A binder for this site has to cover exposed aromatic rings and leucines while accommodating the charged side chains beside them. Greasy surfaces favor close packing, but any polar group buried along the way needs a partner to replace the water it loses. The target is a bacterial HTH MerR-type domain-containing protein, and the binder is a nanobody.

Target sequence: MTQVIPEKLYYRIGEVESITDIPAYVLRYWESEFKLLHPKKNPAGQRLYRKRDVELVLRIKTLLYQERLTLEGAKKRLLAESRGTAQMDLGLKGAALEETLRRLRTRLRALRERLAHDRK

Starting nanobody: QVKLEESGGGLVQAGRSLRLSCAASEHLLNFNLMGWFRQAPGKERESVAVINNLGNFISYADSVKGRFTISRDNAKKTLYLQMNSLKPEDTAVYYCAAASRPDSPLSSWGQGTQVTVSS

This is the structural model for those sequences.
């Protein structure tokens, strides 16, 4: 039953395999290699992919298969894309300058905390 | 060309054990991912166990978890599958496969070895 892929809060690994055409054993391997790809597990140990996780799998597929990046090149590209998205979130609106600076400070503090955590 | 040769298959009674070997023509560190796959009659080929080049990532099919163990010996250029507590549903042709990239279908395949588990 993989012909129609409904919008869902969570997708199981078999559904992700059907959506992305990436075998489940590869998806598990990519989880071990790509820090940004870490779907939560339910108490039974089954992976629960959110829409953003599925989008990341499709992005990884593009980087490795179509753009032919090395594993390390894809990791660096994804990290850079993540940082670019966070920066765009901070301040492209016509908002008052002071409010924009406040939001920037808040997001940079959060990003620094995440990067310190990822170094472990 | 990379060569992979499986051995160790055969006929075995349920509950018994077999150990499959896969001899590679190159060093195993040249492959980012290696694994064992199987195909039963009338079924699609399925992954059984995979291991990365460093040996710090291992994944098993749910149906074999706790019974099968993948391992390798880099000095002998050999990948192993220890199959314990065999069941009739484990009957299949078992293939060794390897890839130098993490992204896609394994690019090198052995000829396969038959494992038949009788009741």
């Amino acid at each position: 039953m993989t012909q129609v892929i409904p919008e869902k809060l969570y997708y199981r690994i078999g559904e992700v395999e059907s959506i992305t055409d990436i075998p489940a054993y590869v998806l598990r391997y990519w989880e071990s290699e790509f820090k940004l790809l870490h779907p939560k597990k339910n108490p039974a140990g089954q992976r629960l992919y959110r829409k953003r996780d599925v989008e990341l799998v499709l992005r990884i597929k593009t980087l490795l298969y179509q753009e032919r990046l090395t594993l390390e090149g894809a990791k660096k590209r994804l990290l850079a894309e993540s940082r670019g998205t966070a920066q765009m979130d901070l301040g492209l609106k016509g908002a008052a300058l002071e409010e924009t600076l406040r939001r920037l400070r808040t997001r940079l503090r959060a990003l620094r905390e995440r990067l310190a955590h990822d170094r472990k | 060309q990379v060569k992979l040769e499986e051995s160790g298959g055969g006929l075995v009674q349920a509950g018994r054990s077999l150990r499959l070997s896969c001899a590679a023509s190159e060093h195993l560190l040249n492959f980012n991912l290696m694994g064992w796959f199987r195909q039963a009659p009338g079924k699609e080929r399925e992954s059984v166990a995979v291991i990365n080049n460093l040996g710090n990532f291992i994944s098993y099919a749910d149906s074999v978890k706790g019974r099968f163990t993948i391992s390798r010996d880099n000095a002998k250029k050999t990948l192993y599958l220890q199959m314990n507590s065999l069941k009739p549903e484990d009957t299949a042709v078992y293939y060794c496969a390897a890839a130098s990239r993490p992204d896609s279908p394994l690019s090198s395949w052995g000829q396969g070895t038959q494992v038949t588990v009788s009741s």

Residues are numbered sequentially along each chain, without an antibody numbering scheme. Every structure and every shift in binding here comes from computation, and none has been measured.

At the start, the nanobody's Leu33, Phe37, Ser47 and Val50 gather around the target's Tyr25. Its Phe57 lies against target Arg28, Tyr29 and Ser32, while its CDR3 loop reaches Trp30, Leu64 and Leu71. Each variant is built on the current lead, the best design up to that point, and compared with it.

## Variant 1: D103T

Asp103, in the nanobody's CDR3, packs against the target's Leu64. For D103T, predicted binding is higher, and this variant becomes the current lead.

Threonine touches both Leu64 and Tyr65, and the neighboring binder residue Ser104 gains a backbone hydrogen bond to Tyr65. An uncharged side chain with a methyl group probably suits this greasy patch better than a carboxylate.

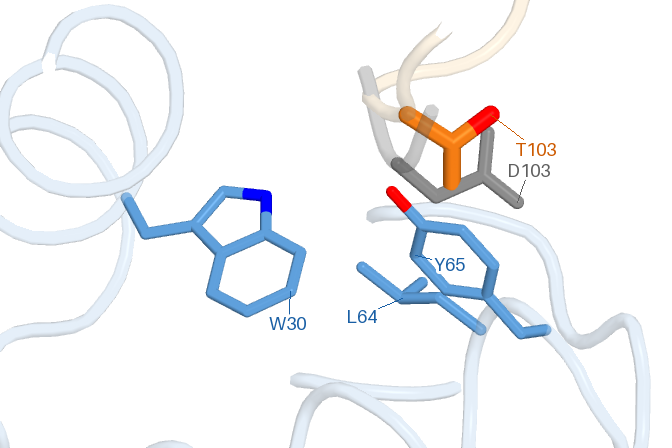
D103T near Trp30, Leu64 and Tyr65, with the old side chain gray, the new one orange and target residues blue. Dashes in these pictures mark polar contacts in a single prediction; only those that persist from model to model count as bonds in the text.

## Variant 2: R101Y

CDR3's Arg101 hydrogen-bonds to the target backbone at Leu64 and Leu69, and rests against Arg68 despite their like charges. With R101Y, modeled binding weakens.

Tyrosine finds no stable contact, and the binder's Pro102 loses its hold on target Tyr29 and Trp30. Arginine's reach and hydrogen-bond donors seem to be worth more than relief from repulsion.

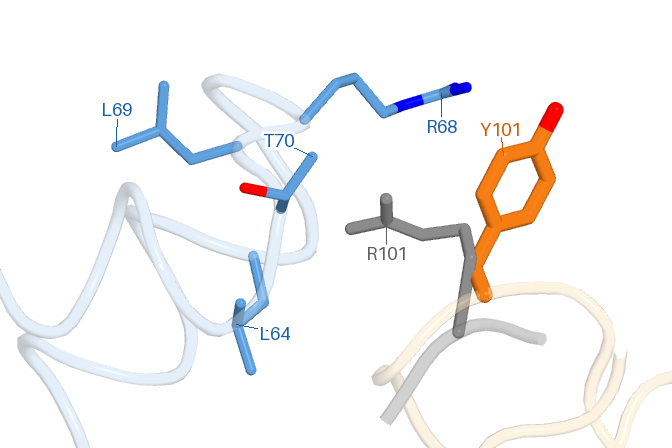
R101Y with target Leu64, Arg68, Leu69 and Thr70.

## Variant 3: S59K

Ser59, in CDR2, only grazes the target's Arg28 in the current lead. With S59K, predicted binding comes out far weaker.

No reliable binding arrangement emerges. A long, positive side chain next to Arg28 could cause repulsion or crowding, though neither can be confirmed.

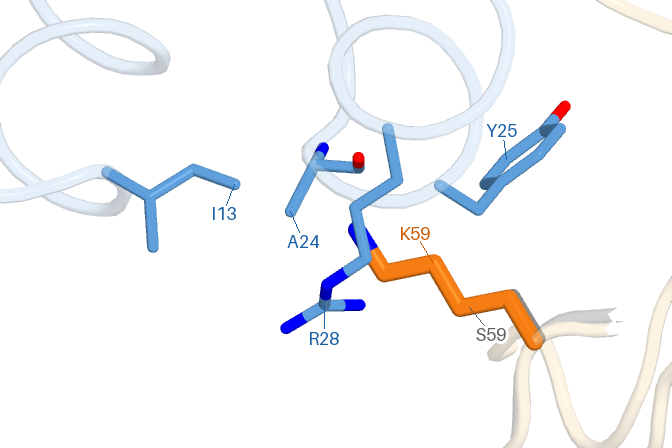
S59K laid onto the earlier design's pose, with target Ile13, Ala24, Tyr25 and Arg28.

## Variant 4: L33F

Leu33, in CDR1, sits against the target's Tyr25 and Tyr29. So here's the deal with L33F: it is predicted to bind much worse.

The complex has no dependable placement. Phenylalanine is hydrophobic too, so the trouble may be the fit of a larger, rigid ring.

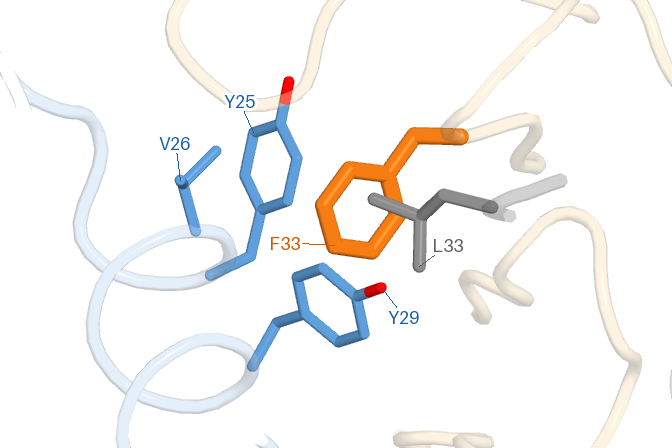
L33F beside target Tyr25, Val26 and Tyr29.

## Variant 5: S104G

CDR3's Ser104 touches the target's Pro23 and hydrogen-bonds to Tyr65 through both backbone and side chain. When S104G is introduced, computed binding improves, and the replacement joins D103T in the current lead.

Glycine keeps the backbone bond, while the binder's Leu106 now packs on target Tyr25 and forms a backbone hydrogen bond with it. Removing the side chain may let the loop settle into a better shape.

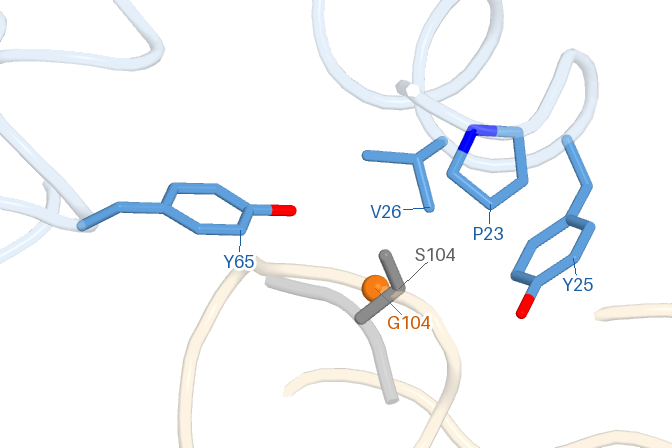
S104G with target Pro23, Tyr25, Val26 and Tyr65.

## Variant 6: P102S and P105T

In CDR3, Pro102 packs against target Tyr29, Leu64 and Leu71, and its backbone hydrogen-bonds to Trp30. Pro105 just brushes the target's Pro23 and Tyr25. What is modeled here is P102S with P105T, and the pair appears to impair binding severely.

Ser102 meets target Thr70 instead, Thr105 meets Tyr65, and the binder's Arg101 and Gly104 lose their hydrogen bonds. Prolines stiffen a loop, so this one may have loosened, but neither replacement can be singled out.

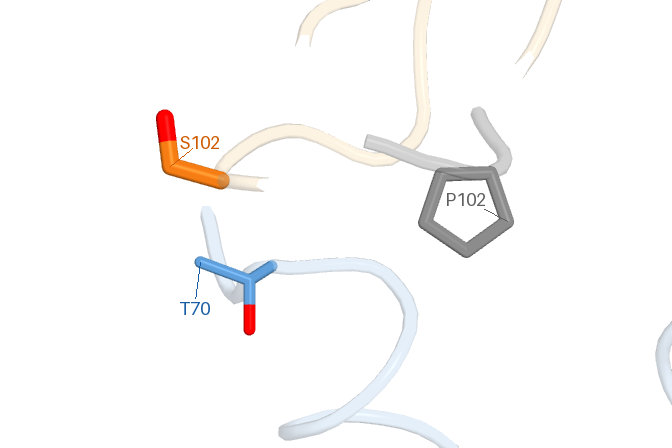
P102S near target Thr70, with the old binder laid onto the new pose.

## Variant 7: T103A

The binder's Thr103 rests on target Leu64 and Tyr65. For T103A, predicted binding is much lower.

Alanine scarcely reaches either residue, and the binder's Pro102 loses contact with Leu64 and its bond to Trp30. This spot apparently needs enough bulk to fill it, as well as compatible chemistry.

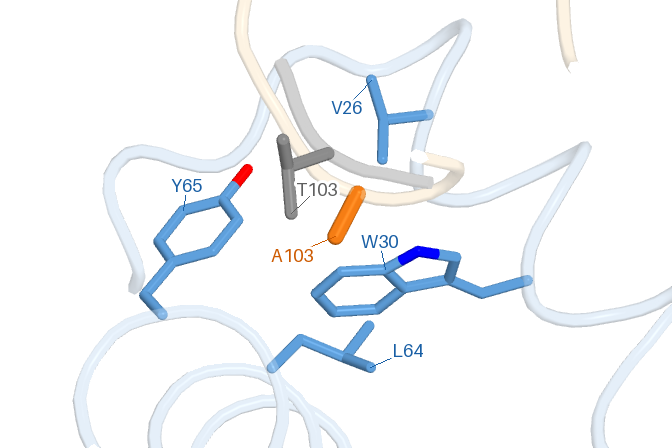
T103A among target Val26, Trp30, Leu64 and Tyr65.

## Variant 8: L33T

In the current lead, the nanobody's Leu33 packs against target Tyr29. With L33T, modeled binding weakens sharply.

No trustworthy pose is found. Since a larger ring and a shorter, more polar side chain both fare badly, leucine's particular size and shape probably matter.

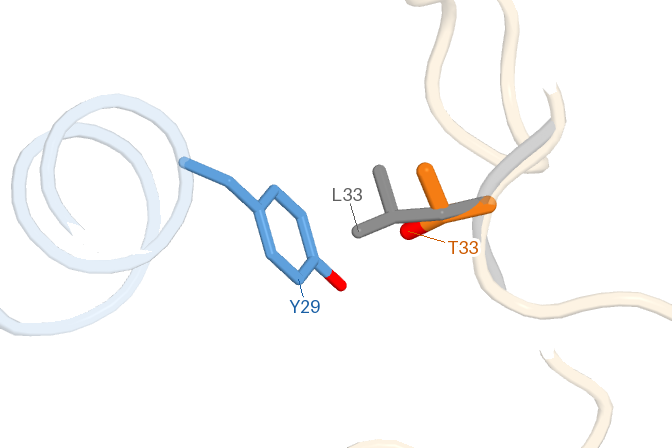
L33T laid onto the earlier design's pose, beside target Tyr29.

## Variant 9: T103D and G104A

The binder's Thr103 touches target Leu64 and Tyr65, and Gly104 bonds to Tyr65 through its backbone. With T103D and G104A, predicted binding comes out far weaker than for the current lead.

Asp103 forms a salt bridge with target Arg68 but gives up threonine's packing. Ala104 hardly meets Tyr65, and the binder's Arg101 loses its hydrogen bonds. Either replacement could contribute, and the attractive new charge pair evidently fails to compensate.

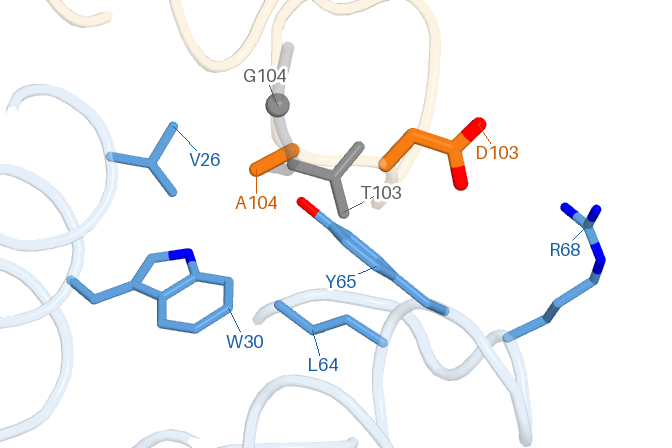
T103D and G104A with target Val26, Trp30, Leu64, Tyr65 and Arg68.

## Variant 10: L106M

CDR3's Leu106 lies against the target's Tyr25 and hydrogen-bonds to it through the backbone. The L106M variant is predicted to bind the target worse.

Methionine preserves these interactions, so the local contacts don't explain the drop. The cost may lie along the loop, where Arg101, Pro102 and Gly104 lose contacts even as Thr103 gains a backbone bond to target Tyr65.

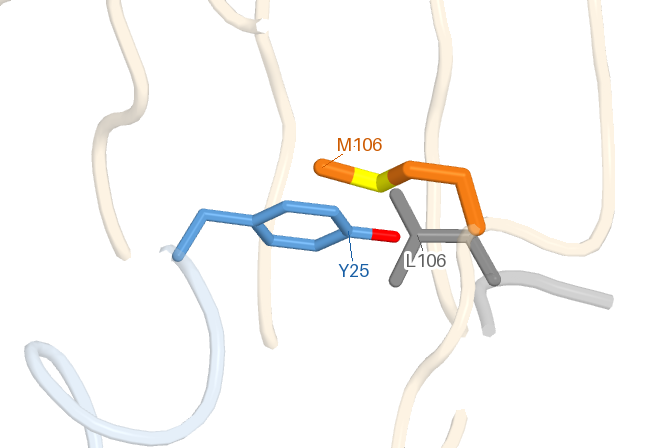
L106M against target Tyr25.

## Variant 11: N32S

Asn32, in the nanobody's CDR1, hydrogen-bonds to target Tyr29. When N32S enters the current lead, computed binding declines steeply.

Serine makes only a glancing contact, and the binder's Pro102 loses its interactions with target Tyr29 and Trp30. Serine is likely too short to reproduce a bond that also helps seat CDR3.

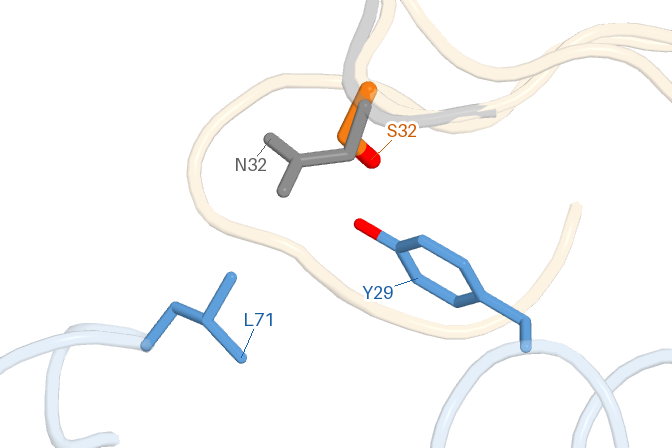
N32S with target Tyr29 and Leu71.

## Variant 12: L106R

The binder's Leu106 supplies packing and a backbone hydrogen bond at target Tyr25. Here the model carries L106R, which appears to impair binding.

Arginine leaves Tyr25 for Tyr65, and the binder's Gly104 loses its bond to that second tyrosine. The long, charged side chain seems to rearrange this end of the loop.

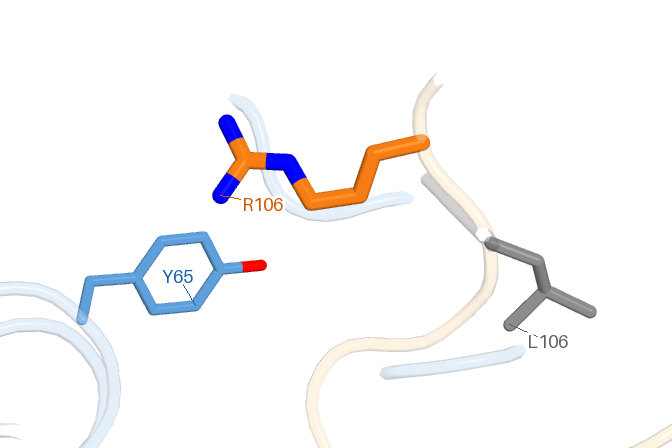
L106R near target Tyr65, with the old binder laid onto the new pose.

## Variant 13: G104N and L106W

The binder's Gly104 and Leu106 make backbone hydrogen bonds to target Tyr65 and Tyr25 respectively, with the leucine also packing. For G104N with L106W, predicted binding is far lower.

Asn104 has little contact with Tyr65. Trp106 packs on and hydrogen-bonds to Tyr25, but the nanobody's framework residue Phe37 loses that ring. Added bulk at either position may disturb the fit.

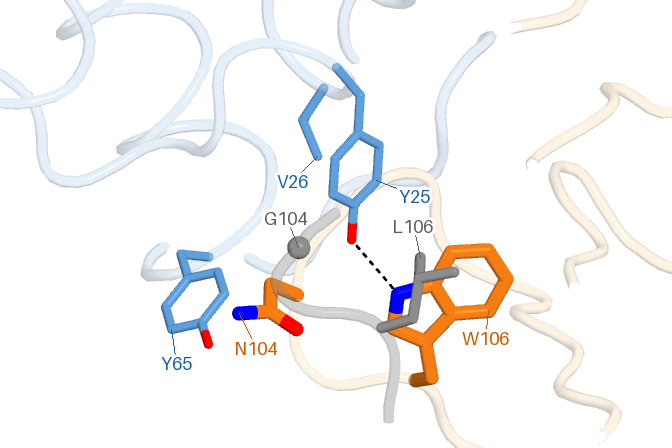
G104N and L106W with target Tyr25, Val26 and Tyr65.

## Variant 14: V50M and P102Y

CDR2's Val50 touches target Tyr25, while CDR3's Pro102 contacts Tyr29, Trp30, Leu64 and Leu71. With V50M and P102Y, modeled binding weakens greatly.

Met50 stays on Tyr25, but Tyr102 ends up against target Thr70, and the binder's Arg101 loses its hydrogen bonds. The resemblance to variant 6 casts suspicion on removing Pro102, without clearing V50M.

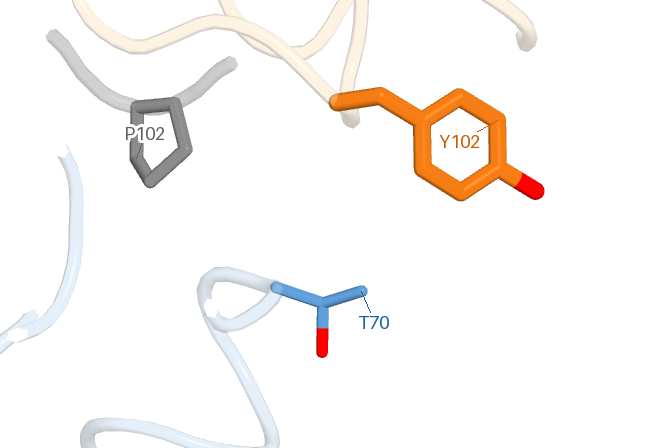
P102Y near target Thr70, with the old binder laid onto the new pose.

## Variant 15: F57M and R101Y

CDR2's Phe57 covers target Arg28, Tyr29 and Ser32, and CDR3's Arg101 bonds to the target backbone on either side of Arg68. With F57M and R101Y, predicted binding comes out much weaker than for the current lead.

The placement of the binder becomes uncertain. R101Y alone was unfavorable in an earlier lead, and losing phenylalanine's flat ring may add to the damage.

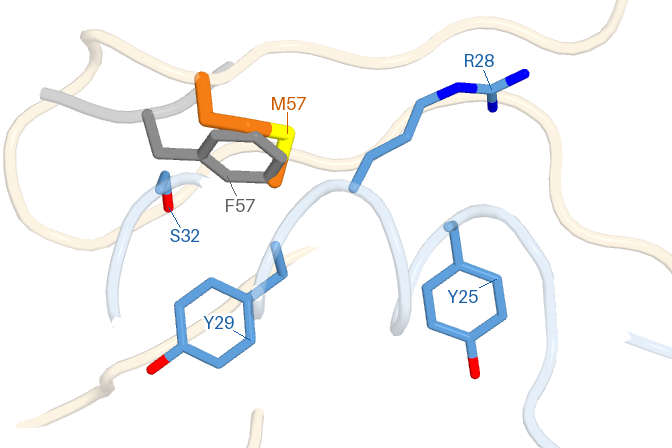
F57M with target Tyr25, Arg28, Tyr29 and Ser32.

## Variant 16: P102S and T103G

Together, the binder's Pro102 and Thr103 pack against target Tyr29, Leu64, Tyr65 and Leu71. The variant with P102S and T103G is expected to bind worse.

Both new residues merely skim the surface, and the binder's Arg101 and Gly104 lose their hydrogen bonds. Lost packing is a plausible cause, though the contacts don't explain why the decline is milder than with T103A alone.

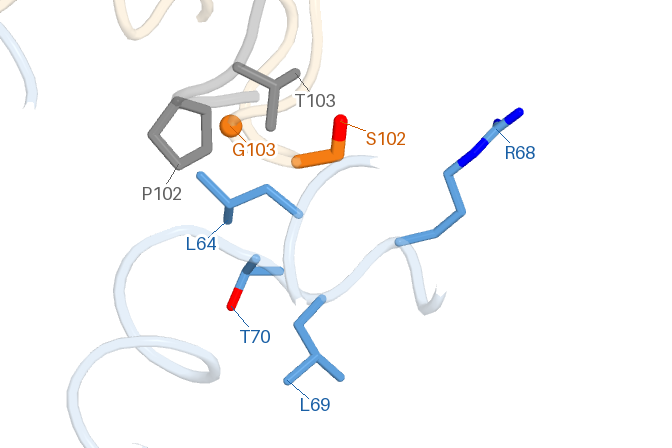
P102S and T103G with target Leu64, Arg68, Leu69 and Thr70, the old binder laid onto the new pose.

## Variant 17: G104Q

The binder's Gly104 contacts target Tyr65 through a backbone hydrogen bond. When G104Q is introduced, computed binding falls a long way.

Glutamine barely reaches Tyr65, and the binder's Leu106 loses its backbone bond to Tyr25. Alongside the serine, alanine and asparagine variants, this suggests the loop fits best with no side chain here.

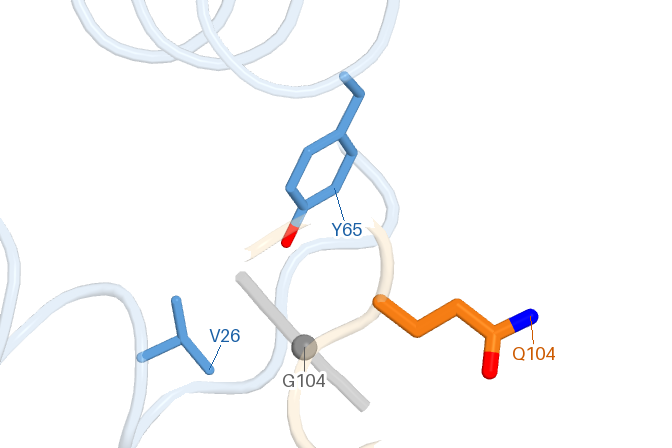
G104Q beside target Val26 and Tyr65.

## Variant 18: F57Y

The nanobody's Phe57 packs against target Arg28, Tyr29 and Ser32. This model adds just a hydroxyl, through F57Y, and it appears to impair binding substantially.

Tyrosine hydrogen-bonds to the backbone of Tyr29 but no longer packs on Arg28, and the binder's Ser59 and Arg101 lose hydrogen bonds. Satisfying the hydroxyl may shift the nanobody at the expense of existing contacts.

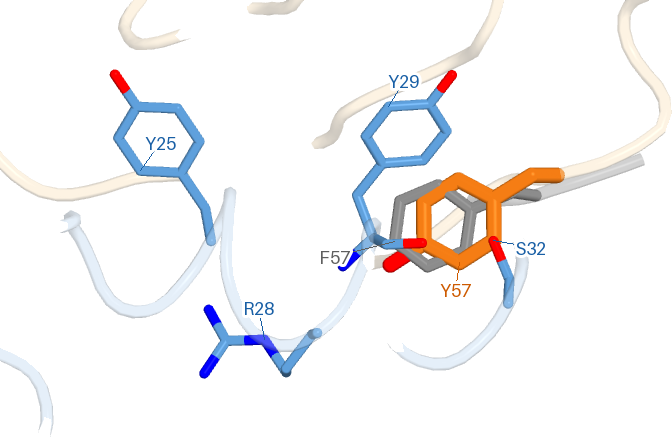
F57Y with target Tyr25, Arg28, Tyr29 and Ser32.

## Variant 19: P105E and L106M

The binder's Pro105 lightly touches target Pro23 and Tyr25, while Leu106 packs on and bonds to Tyr25. For P105E with L106M, predicted binding is higher, and both replacements enter the current lead.

Glu105 packs against Pro23 and hydrogen-bonds to Tyr65, and Met106 retains leucine's interactions. The binder's Thr103 takes over the backbone bond to target Trp30 from Pro102. Because L106M alone was unfavorable in the same background, the gain probably depends on glutamate, though the two may cooperate.

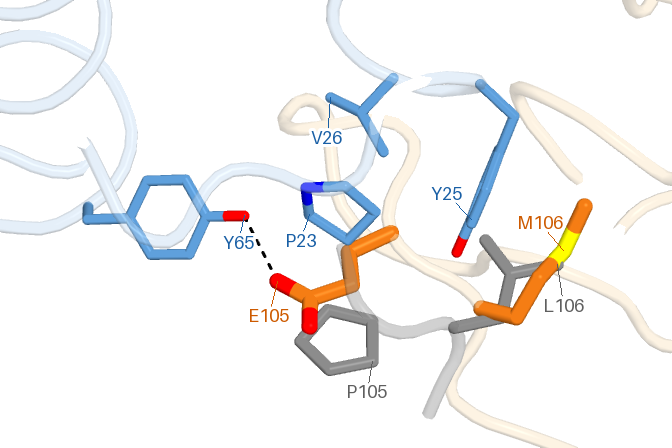
P105E and L106M with target Pro23, Tyr25, Val26 and Tyr65.

## What this target wants

The best design overall is variant 19, carrying D103T, S104G, P105E and L106M, all in CDR3. It is predicted to bind far better than the starting nanobody, with a confidently modeled interface.

Final nanobody: QVKLEESGGGLVQAGRSLRLSCAASEHLLNFNLMGWFRQAPGKERESVAVINNLGNFISYADSVKGRFTISRDNAKKTLYLQMNSLKPEDTAVYYCAAASRPTGEMSSWGQGTQVTVSS

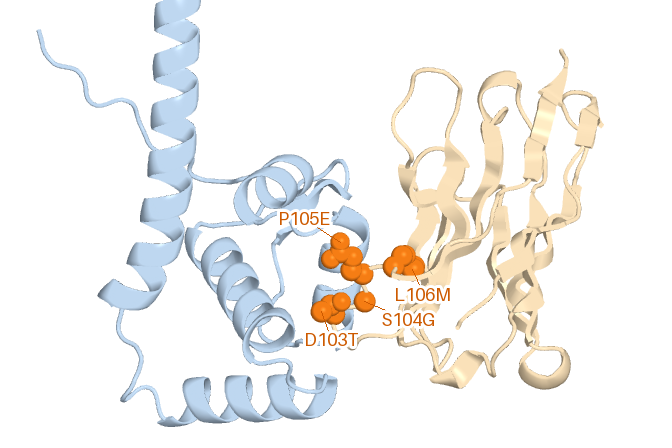
The whole final complex, with the target pale blue, the binder pale orange and side chains that differ from the start as orange spheres.

The predictions favor keeping the target's Tyr25 surrounded by binder residues 33, 37, 47, 50 and 106. They prefer leucine at 33, phenylalanine at 57 against target Arg28, Tyr29 and Ser32, asparagine over serine at 32, and serine over lysine at 59.

In CDR3, they favor proline at 102 against target Leu71, a compact, uncharged threonine at 103 against Leu64 and Tyr65, and glycine at 104. Glutamate at 105, reaching Tyr65, works with a hydrophobic methionine at 106. Arginine is preferred to tyrosine at 101, although its bonds to the target backbone are absent from the final model.

The predictions argue against shrinking 103, adding a side chain at 104, placing positive charge at 59 or 106, and accepting a new hydrogen bond or salt bridge at the price of established packing.